# Substitutions in a nanobody against 4-carboxymuconolactone decarboxylase

A phenylalanine stood out on a helical face of the target, a bacterial 4-carboxymuconolactone decarboxylase, among small, nonpolar and charged neighbours. All structures and binding effects described here were computed, not measured.

Target sequence: MTVRVAGEGWGMPLIDQKTKALISIAIDQMALNVTGEGNPFGAHVDMALKQGVTYEELEELIIFASAYTGFNKGATTMGALNKLRHERGDI

Starting nanobody: QVQLVESGGGSVQPGGSLRLSCVVSGYRFRIYAMGWFRQVPGKGLEWVSGIFTKSGSAYYADSVKGRFTISQDNAKNTVYLQMNSLKPEDTAMYYCAALGLDEETDEVRWYWGKGTQVTVSS

In silico complex, binder last:
Amino acid sequence: MTVRVAGEGWGMPLIDQKTKALISIAIDQMALNVTGEGNPFGAHVDMALKQGVTYEELEELIIFASAYTGFNKGATTMGALNKLRHERGDI
Amino acid sequence: QVQLVESGGGSVQPGGSLRLSCVVSGYRFRIYAMGWFRQVPGKGLEWVSGIFTKSGSAYYADSVKGRFTISQDNAKNTVYLQMNSLKPEDTAMYYCAALGLDEETDEVRWYWGKGTQVTVSS
Repeated sequence: MTVRVAGEGWGMPLIDQKTKALISIAIDQMALNVTGEGNPFGAHVDMALKQGVTYEELEELIIFASAYTGFNKGATTMGALNKLRHERGDI
Repeated sequence: QVQLVESGGGSVQPGGSLRLSCVVSGYRFRIYAMGWFRQVPGKGLEWVSGIFTKSGSAYYADSVKGRFTISQDNAKNTVYLQMNSLKPEDTAMYYCAALGLDEETDEVRWYWGKGTQVTVSS
């Protein structure tokens, strides 16, 4: 997906920014695109936080999604979330 | 540094039970998830069960559902695997793993124990 196409999707009106952020995080977990250089997970977490999502809600999302992605992807994503949380000083 | 120590392995007959324990120790370490993996010589590592330590949500491989139960005692940084109705196919080296943050280095990684042998045979 090009940067332009992704930016246009975030502007679409019917699904709000909070919901788009949560969906994007679940997709990141399934694709295991949550670590490494250039991964989008940090930006999606930042967007969720800006929309008022709490870290506890993000943890619940990851756990919920683990029933579908499998535990190993969920655990890796949980690690990535808490690394970001620590880096941001939100622990 | 972080250490994981498994115990409770041994030999049992088919249909028997074993309870594995894994104690995690270390300074300035925060655990988010723990799991059990197993390996038969010449085969790859197989995930068996996992638990998110804050919520207690537990997950199982299809091959062990209904027979194995993962549990935790957060006060002791210990995870357990109760293995019932054991089969010869469960014979393997069982490894405990923990996903944790080292608060001094800001590194999140999997930490592994040395393993404990489970043998199920007549």

In the starting model, that residue, target Phe71, met binder Ala33, Trp47, Phe52 and Tyr59. Of the nanobody's three binding loops, CDR1 reached target Asn82, CDR2 covered Ile63 and Ser66, and CDR3 ran from Ala75 to His86.

Mutant 1. With binder glutamate 104 changed to aspartate, the nanobody was predicted to bind about as well as the starting design. Neither version of this CDR3 residue made lasting contact with the target, so shortening it probably mattered little. Glutamate stayed.

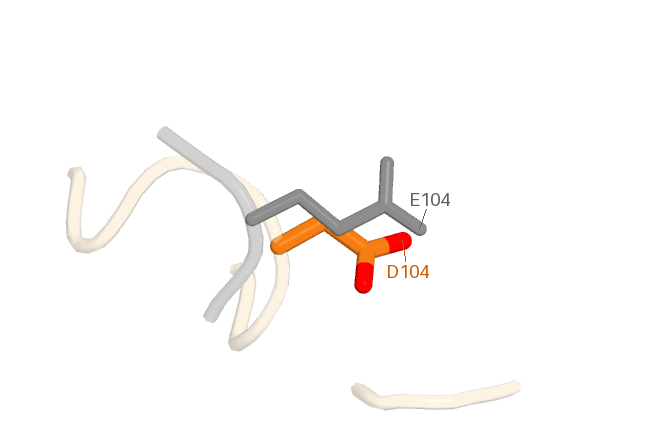
Binder glutamate 104 to aspartate, with the old side chain gray and the new orange; target residues, blue in other close-ups, were too distant to draw. Each close-up shows one of several predicted models, with close polar atoms joined by dashes; some don't hold up in repeat predictions, and the text doesn't count them.

Mutant 2. After tyrosine 59 to glutamine in CDR2, predicted affinity fell below that of the start. Tyrosine had hydrogen-bonded to the target's Ile63 backbone and rested against Ser66 and Phe71. Glutamine kept only the Ser66 contact, and binder Trp47 lost target Asn72. A flexible amide apparently could not replace the broad ring.

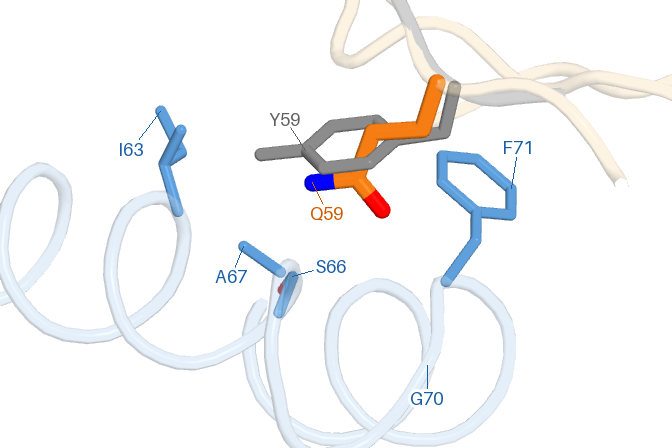
Tyrosine 59 to glutamine, beside target Ile63, Ser66 and Phe71.

Mutant 3. Carrying glycine 50 to phenylalanine and glutamate 103 to threonine, the binder was expected to bind far worse than the start. It could not be placed reliably on the target. Gly50 in CDR2 had grazed target Phe71, while Glu103 in CDR3 had no stable partner. Crowding at position 50 was plausible, but the substitutions were not separated.

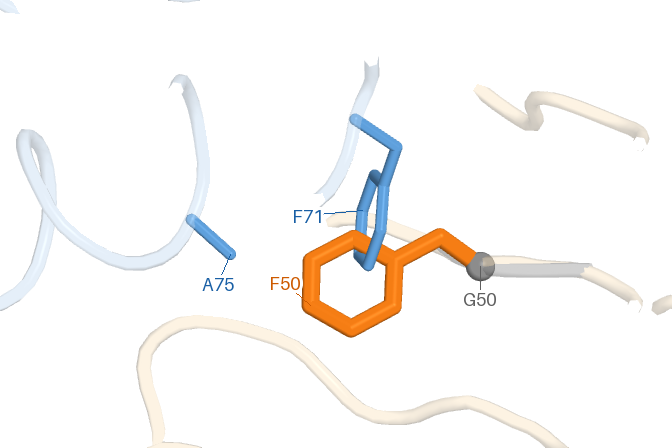
Glycine 50 to phenylalanine, near target Phe71 and Ala75.

Mutant 4. The variant combining leucine 99 to methionine with aspartate 106 to leucine was predicted to bind much less avidly than the start. In CDR3, Leu99 had touched target Ala75, and Asp106 had hydrogen-bonded to target His86 and, through its own backbone, Lys83. No dependable structure emerged to show which change was responsible.

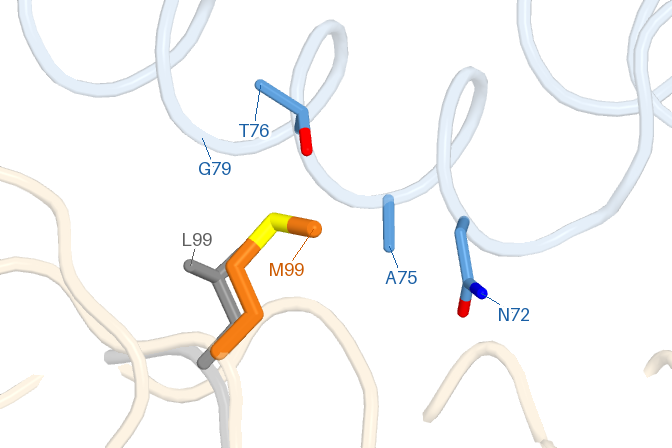
Leucine 99 to methionine, near target Ala75, Thr76 and Gly79.

Mutant 5. Following serine 55 to threonine and serine 57 to threonine, computed affinity increased over the start. Both CDR2 serines had only brushed target Ile63, whereas both threonines packed against it. Threonine adds a methyl group while retaining the hydroxyl, which probably suited this nonpolar neighbour. The pair was carried forward in the best design so far.

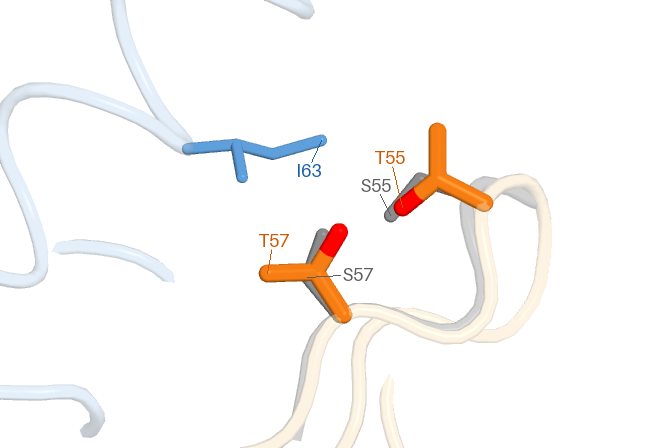
Serines 55 and 57 to threonine, beside target Ile63.

Mutant 6. With glycine 50 to arginine and leucine 99 to isoleucine, the binder was modelled as binding far worse than the best design so far. Its position on the target became uncertain. A long, charged side chain near target Phe71, or altered branching against Ala75, could have spoiled the fit.

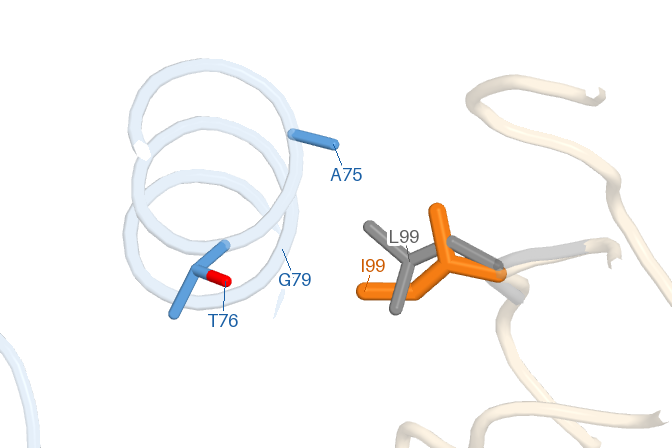
Leucine 99 to isoleucine, near target Ala75, Thr76 and Gly79.

Mutant 7. The lysine 54 to valine variant was expected to bind less avidly than the best design so far. This CDR2 lysine had formed a salt bridge with target Glu59, despite lying near the positive Arg85. Valine scarcely reached Glu59 and Ile63. Losing the attraction seemingly cost more than relieving the repulsion gained.

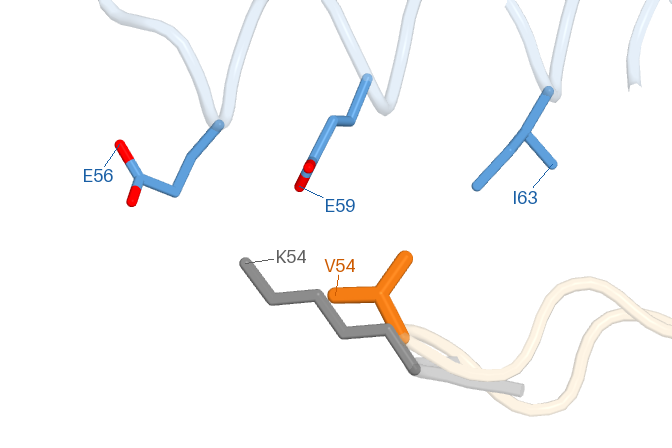
Lysine 54 to valine, with target Glu56, Glu59 and Ile63.

Mutant 8. After glycine 50 to methionine and aspartate 106 to histidine, predicted affinity dropped sharply relative to the best design so far. The pair added bulk near target Phe71 and replaced a hydrogen-bonding partner of His86. Without a trustworthy model of the complex, their effects could not be distinguished.

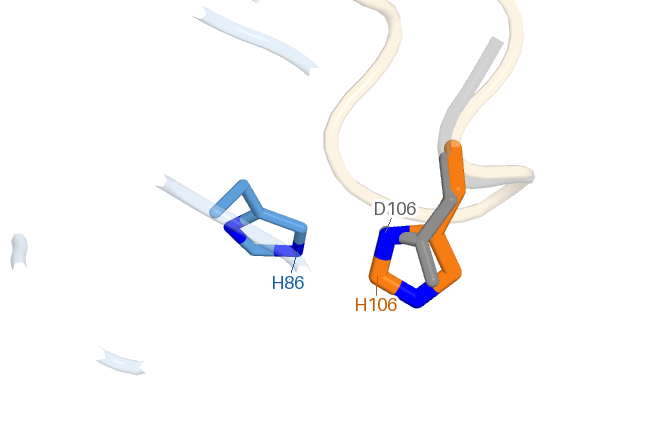
Aspartate 106 to histidine, beside target His86.

Mutant 9. Carrying phenylalanine 52 to tyrosine and leucine 99 to isoleucine, the binder was predicted to bind far worse than the best design so far. Phe52 in CDR2 had nestled among target Ile63, Ser66, Phe71, Gly74, Ala75 and Met78. Tyrosine kept those neighbours and added hydrogen bonds to Ser66 and the Ala75 backbone, while binder Ile99 still touched Ala75. These contacts did not explain the loss, although burying a hydroxyl can cost more than its hydrogen bonds repay.

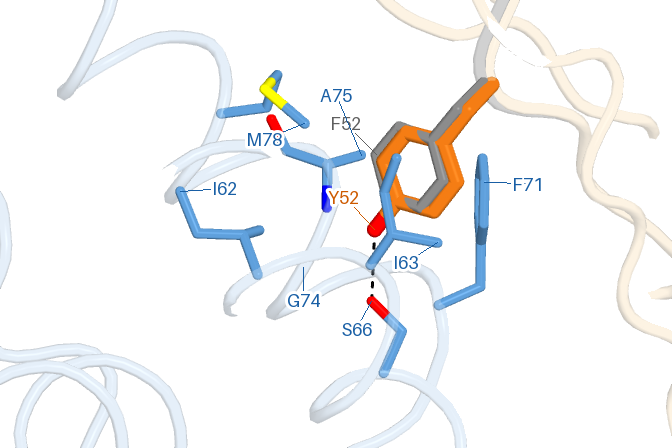
Phenylalanine 52 to tyrosine, among target Ser66, Phe71, Ala75 and Met78.

Mutant 10. The variant with tyrosine 59 to isoleucine and tryptophan 110 to leucine was expected to bind much less avidly than the best design so far. Binder Ile59 lost the tyrosine's hydrogen bond and packing, merely skimming target Ile63 and Ala67. Position 110 in CDR3 exchanged target Ala75 for Phe71, and the nanobody shifted. A new salt bridge from binder Arg30 to target Glu59 apparently could not compensate for removing both aromatic side chains.

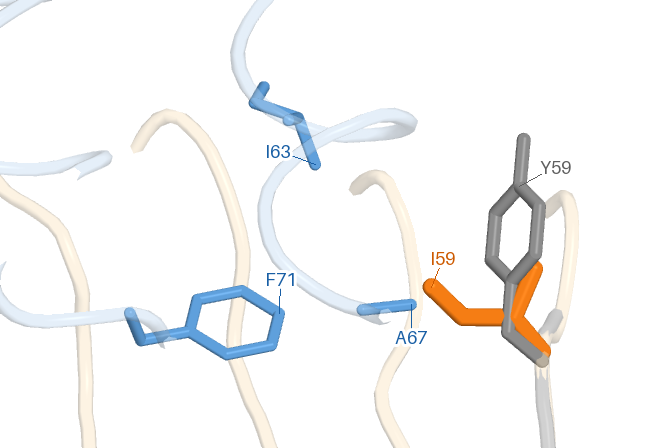
Tyrosine 59 to isoleucine, near target Ile63, Ala67 and Phe71.

Mutant 11. Following phenylalanine 52 to isoleucine, computed affinity fell far below that of the best design so far. No reliable binding arrangement remained. Since isoleucine is also hydrophobic, the pocket between target Ile63, Phe71 and Met78 seemed to require the ring's size or flat shape too.

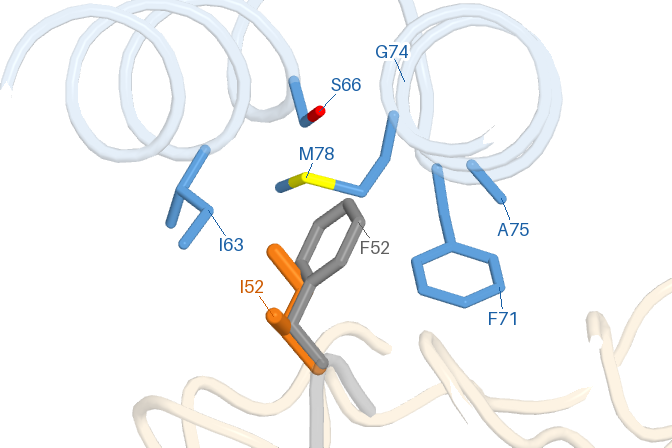
Phenylalanine 52 to isoleucine, among target Ile63, Phe71 and Met78.

Mutant 12. With tyrosine 32 to arginine and isoleucine 51 to valine, the binder was modelled as binding far worse than the best design so far. Tyr32 in CDR1 had leaned on target Asn82, and Ile51 in CDR2 had only grazed Phe71. The mutant's placement was uncertain, leaving the cause unresolved.

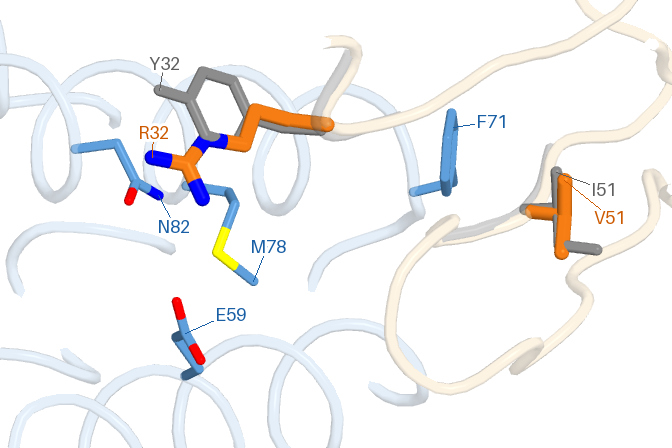
Tyrosine 32 to arginine and isoleucine 51 to valine, with target Phe71, Met78 and Asn82.

Mutant 13. The variant pairing isoleucine 51 to lysine with valine 108 to lysine was predicted to bind much less avidly than the best design so far. It gave no convincing complex. Val108 in CDR3 had lain against target Gly79 and Lys83, where another lysine might be repelled. Charge at binder position 51 might also have disturbed the nanobody's own packing.

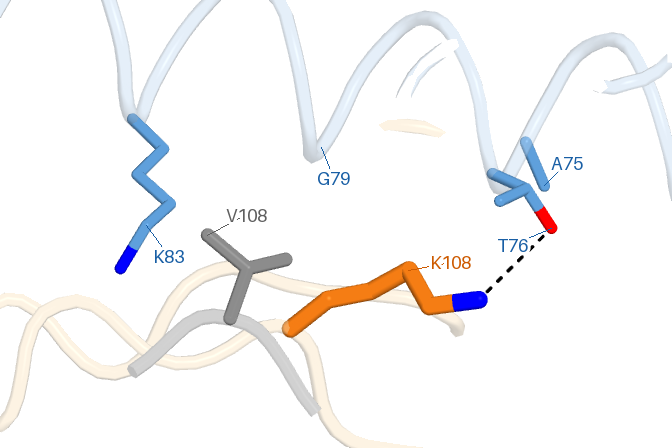
Valine 108 to lysine, near target Gly79 and Lys83.

Mutant 14. After tyrosine 32 to valine, predicted affinity stayed near that of the best design so far. Valine retained contact with target Asn82 and added Met78, suggesting that the ring was dispensable. Elsewhere, binder Leu101 gained target Lys83, while binder Asp106 lost its hydrogen bond to His86 and approached the negative Glu87. The substitution was not kept.

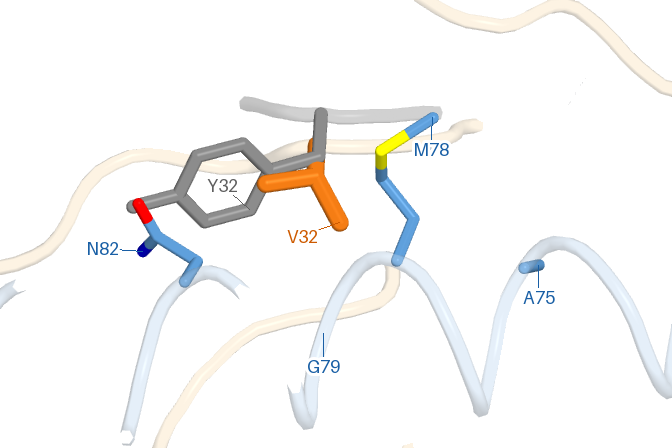
Tyrosine 32 to valine, beside target Met78 and Asn82.

Mutant 15. Carrying methionine 34 to tyrosine and phenylalanine 52 to serine, the binder was expected to bind far worse than the best design so far. It could not be positioned with confidence. Serine probably left the ring's pocket largely empty, though enlarging CDR1's Met34, which had only brushed target Phe71, may have contributed.

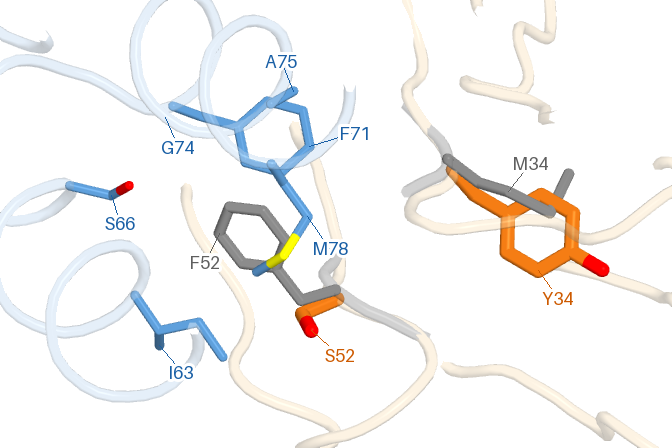
Phenylalanine 52 to serine and methionine 34 to tyrosine, with target Ile63, Phe71 and Met78.

Mutant 16. The glycine 50 to alanine variant was predicted to bind much less avidly than the best design so far. One added methyl group near target Phe71 was enough to leave the complex ill-defined. Either space was very tight or the binder's backbone needed glycine's flexibility, and both readings fitted the earlier mutants with larger residues here.

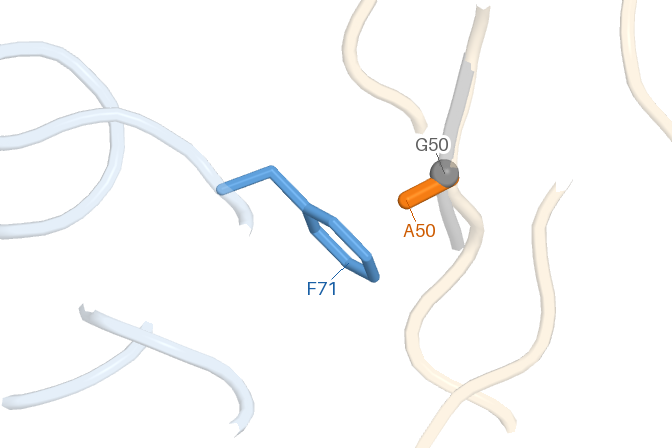
Glycine 50 to alanine, beside target Phe71.

Mutant 17. Following aspartate 106 to leucine alone, computed affinity rose above that of the best design so far. Leucine replaced the hydrogen bond to target His86 with packing, and its backbone hydrogen-bonded to Lys83. Binder Tyr32 also gained target Met78. A neutral side chain may have better suited a histidine flanked by acidic Glu87. Leucine was carried forward, and the result cast suspicion on Met99 in mutant 4.

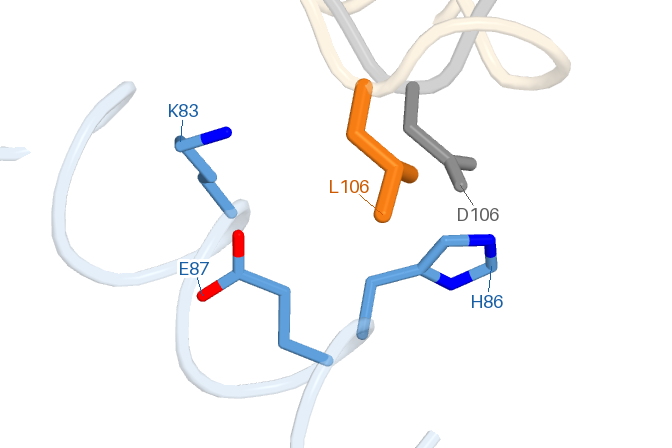
Aspartate 106 to leucine, with target Lys83, His86 and Glu87.

Mutant 18. With phenylalanine 52 to histidine, the binder was modelled as binding far worse than the best design so far. Its placement became unreliable. Histidine is aromatic but smaller and more polar, probably a poor match for the largely nonpolar target pocket that phenylalanine had filled.

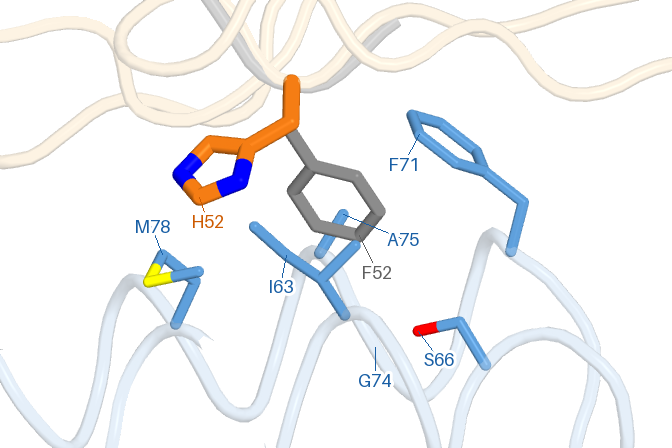
Phenylalanine 52 to histidine, among target Ile63, Phe71 and Met78.

Mutant 19. The variant with tyrosine 59 to phenylalanine and aspartate 102 to leucine was predicted to bind more avidly than the best design so far. Binder Phe59 gave up the hydrogen bond but packed against target Ile63 and Ala67 as well as Ser66 and Phe71. Position 102 in CDR3 had no lasting contact before or after. Broader ring packing offered an explanation, although neither substitution was tested alone. Both were kept.

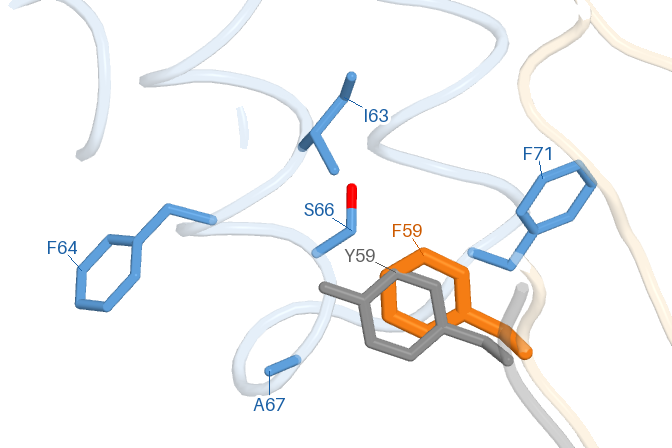
Tyrosine 59 to phenylalanine, beside target Ile63, Ser66, Ala67 and Phe71.

Mutant 19 was the best design overall, combining Thr55, Thr57, Phe59, Leu102 and Leu106. Its interface was modelled with confidence, and its predicted binding was far better than the start's.

Final nanobody: QVQLVESGGGSVQPGGSLRLSCVVSGYRFRIYAMGWFRQVPGKGLEWVSGIFTKTGTAFYADSVKGRFTISQDNAKNTVYLQMNSLKPEDTAMYYCAALGLLEETLEVRWYWGKGTQVTVSS

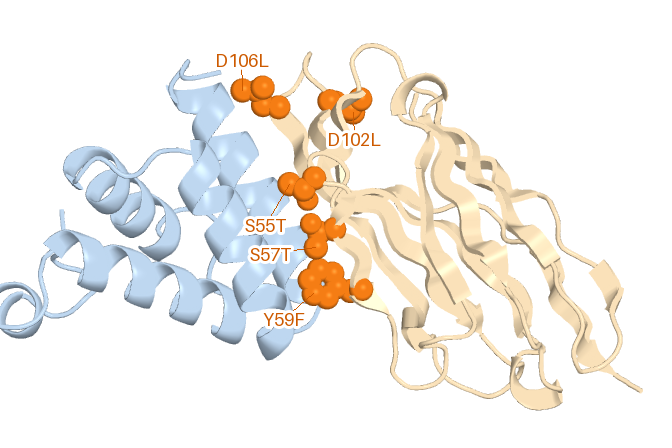
The final complex, with the target pale blue, the binder pale orange and side chains that differ from the start as orange spheres.

The predictions favored a close, mostly nonpolar fit around target Ile63, Phe71 and Ala75, carried chiefly by CDR2. On the binder, that meant phenylalanine at 52, glycine at 50, an aromatic ring at 59 and threonines at 55 and 57 together. At the edges, they favored binder Lys54 opposite target Glu59 and binder Leu106 against target His86. Binder Leu99, Val108 and Trp110 seemed worth retaining, though they were changed only alongside other positions. The changes to avoid, by these predictions, were adding a side chain at 50, reshaping Phe52 or making it polar, removing the ring at 59 and giving up the salt bridge at 54.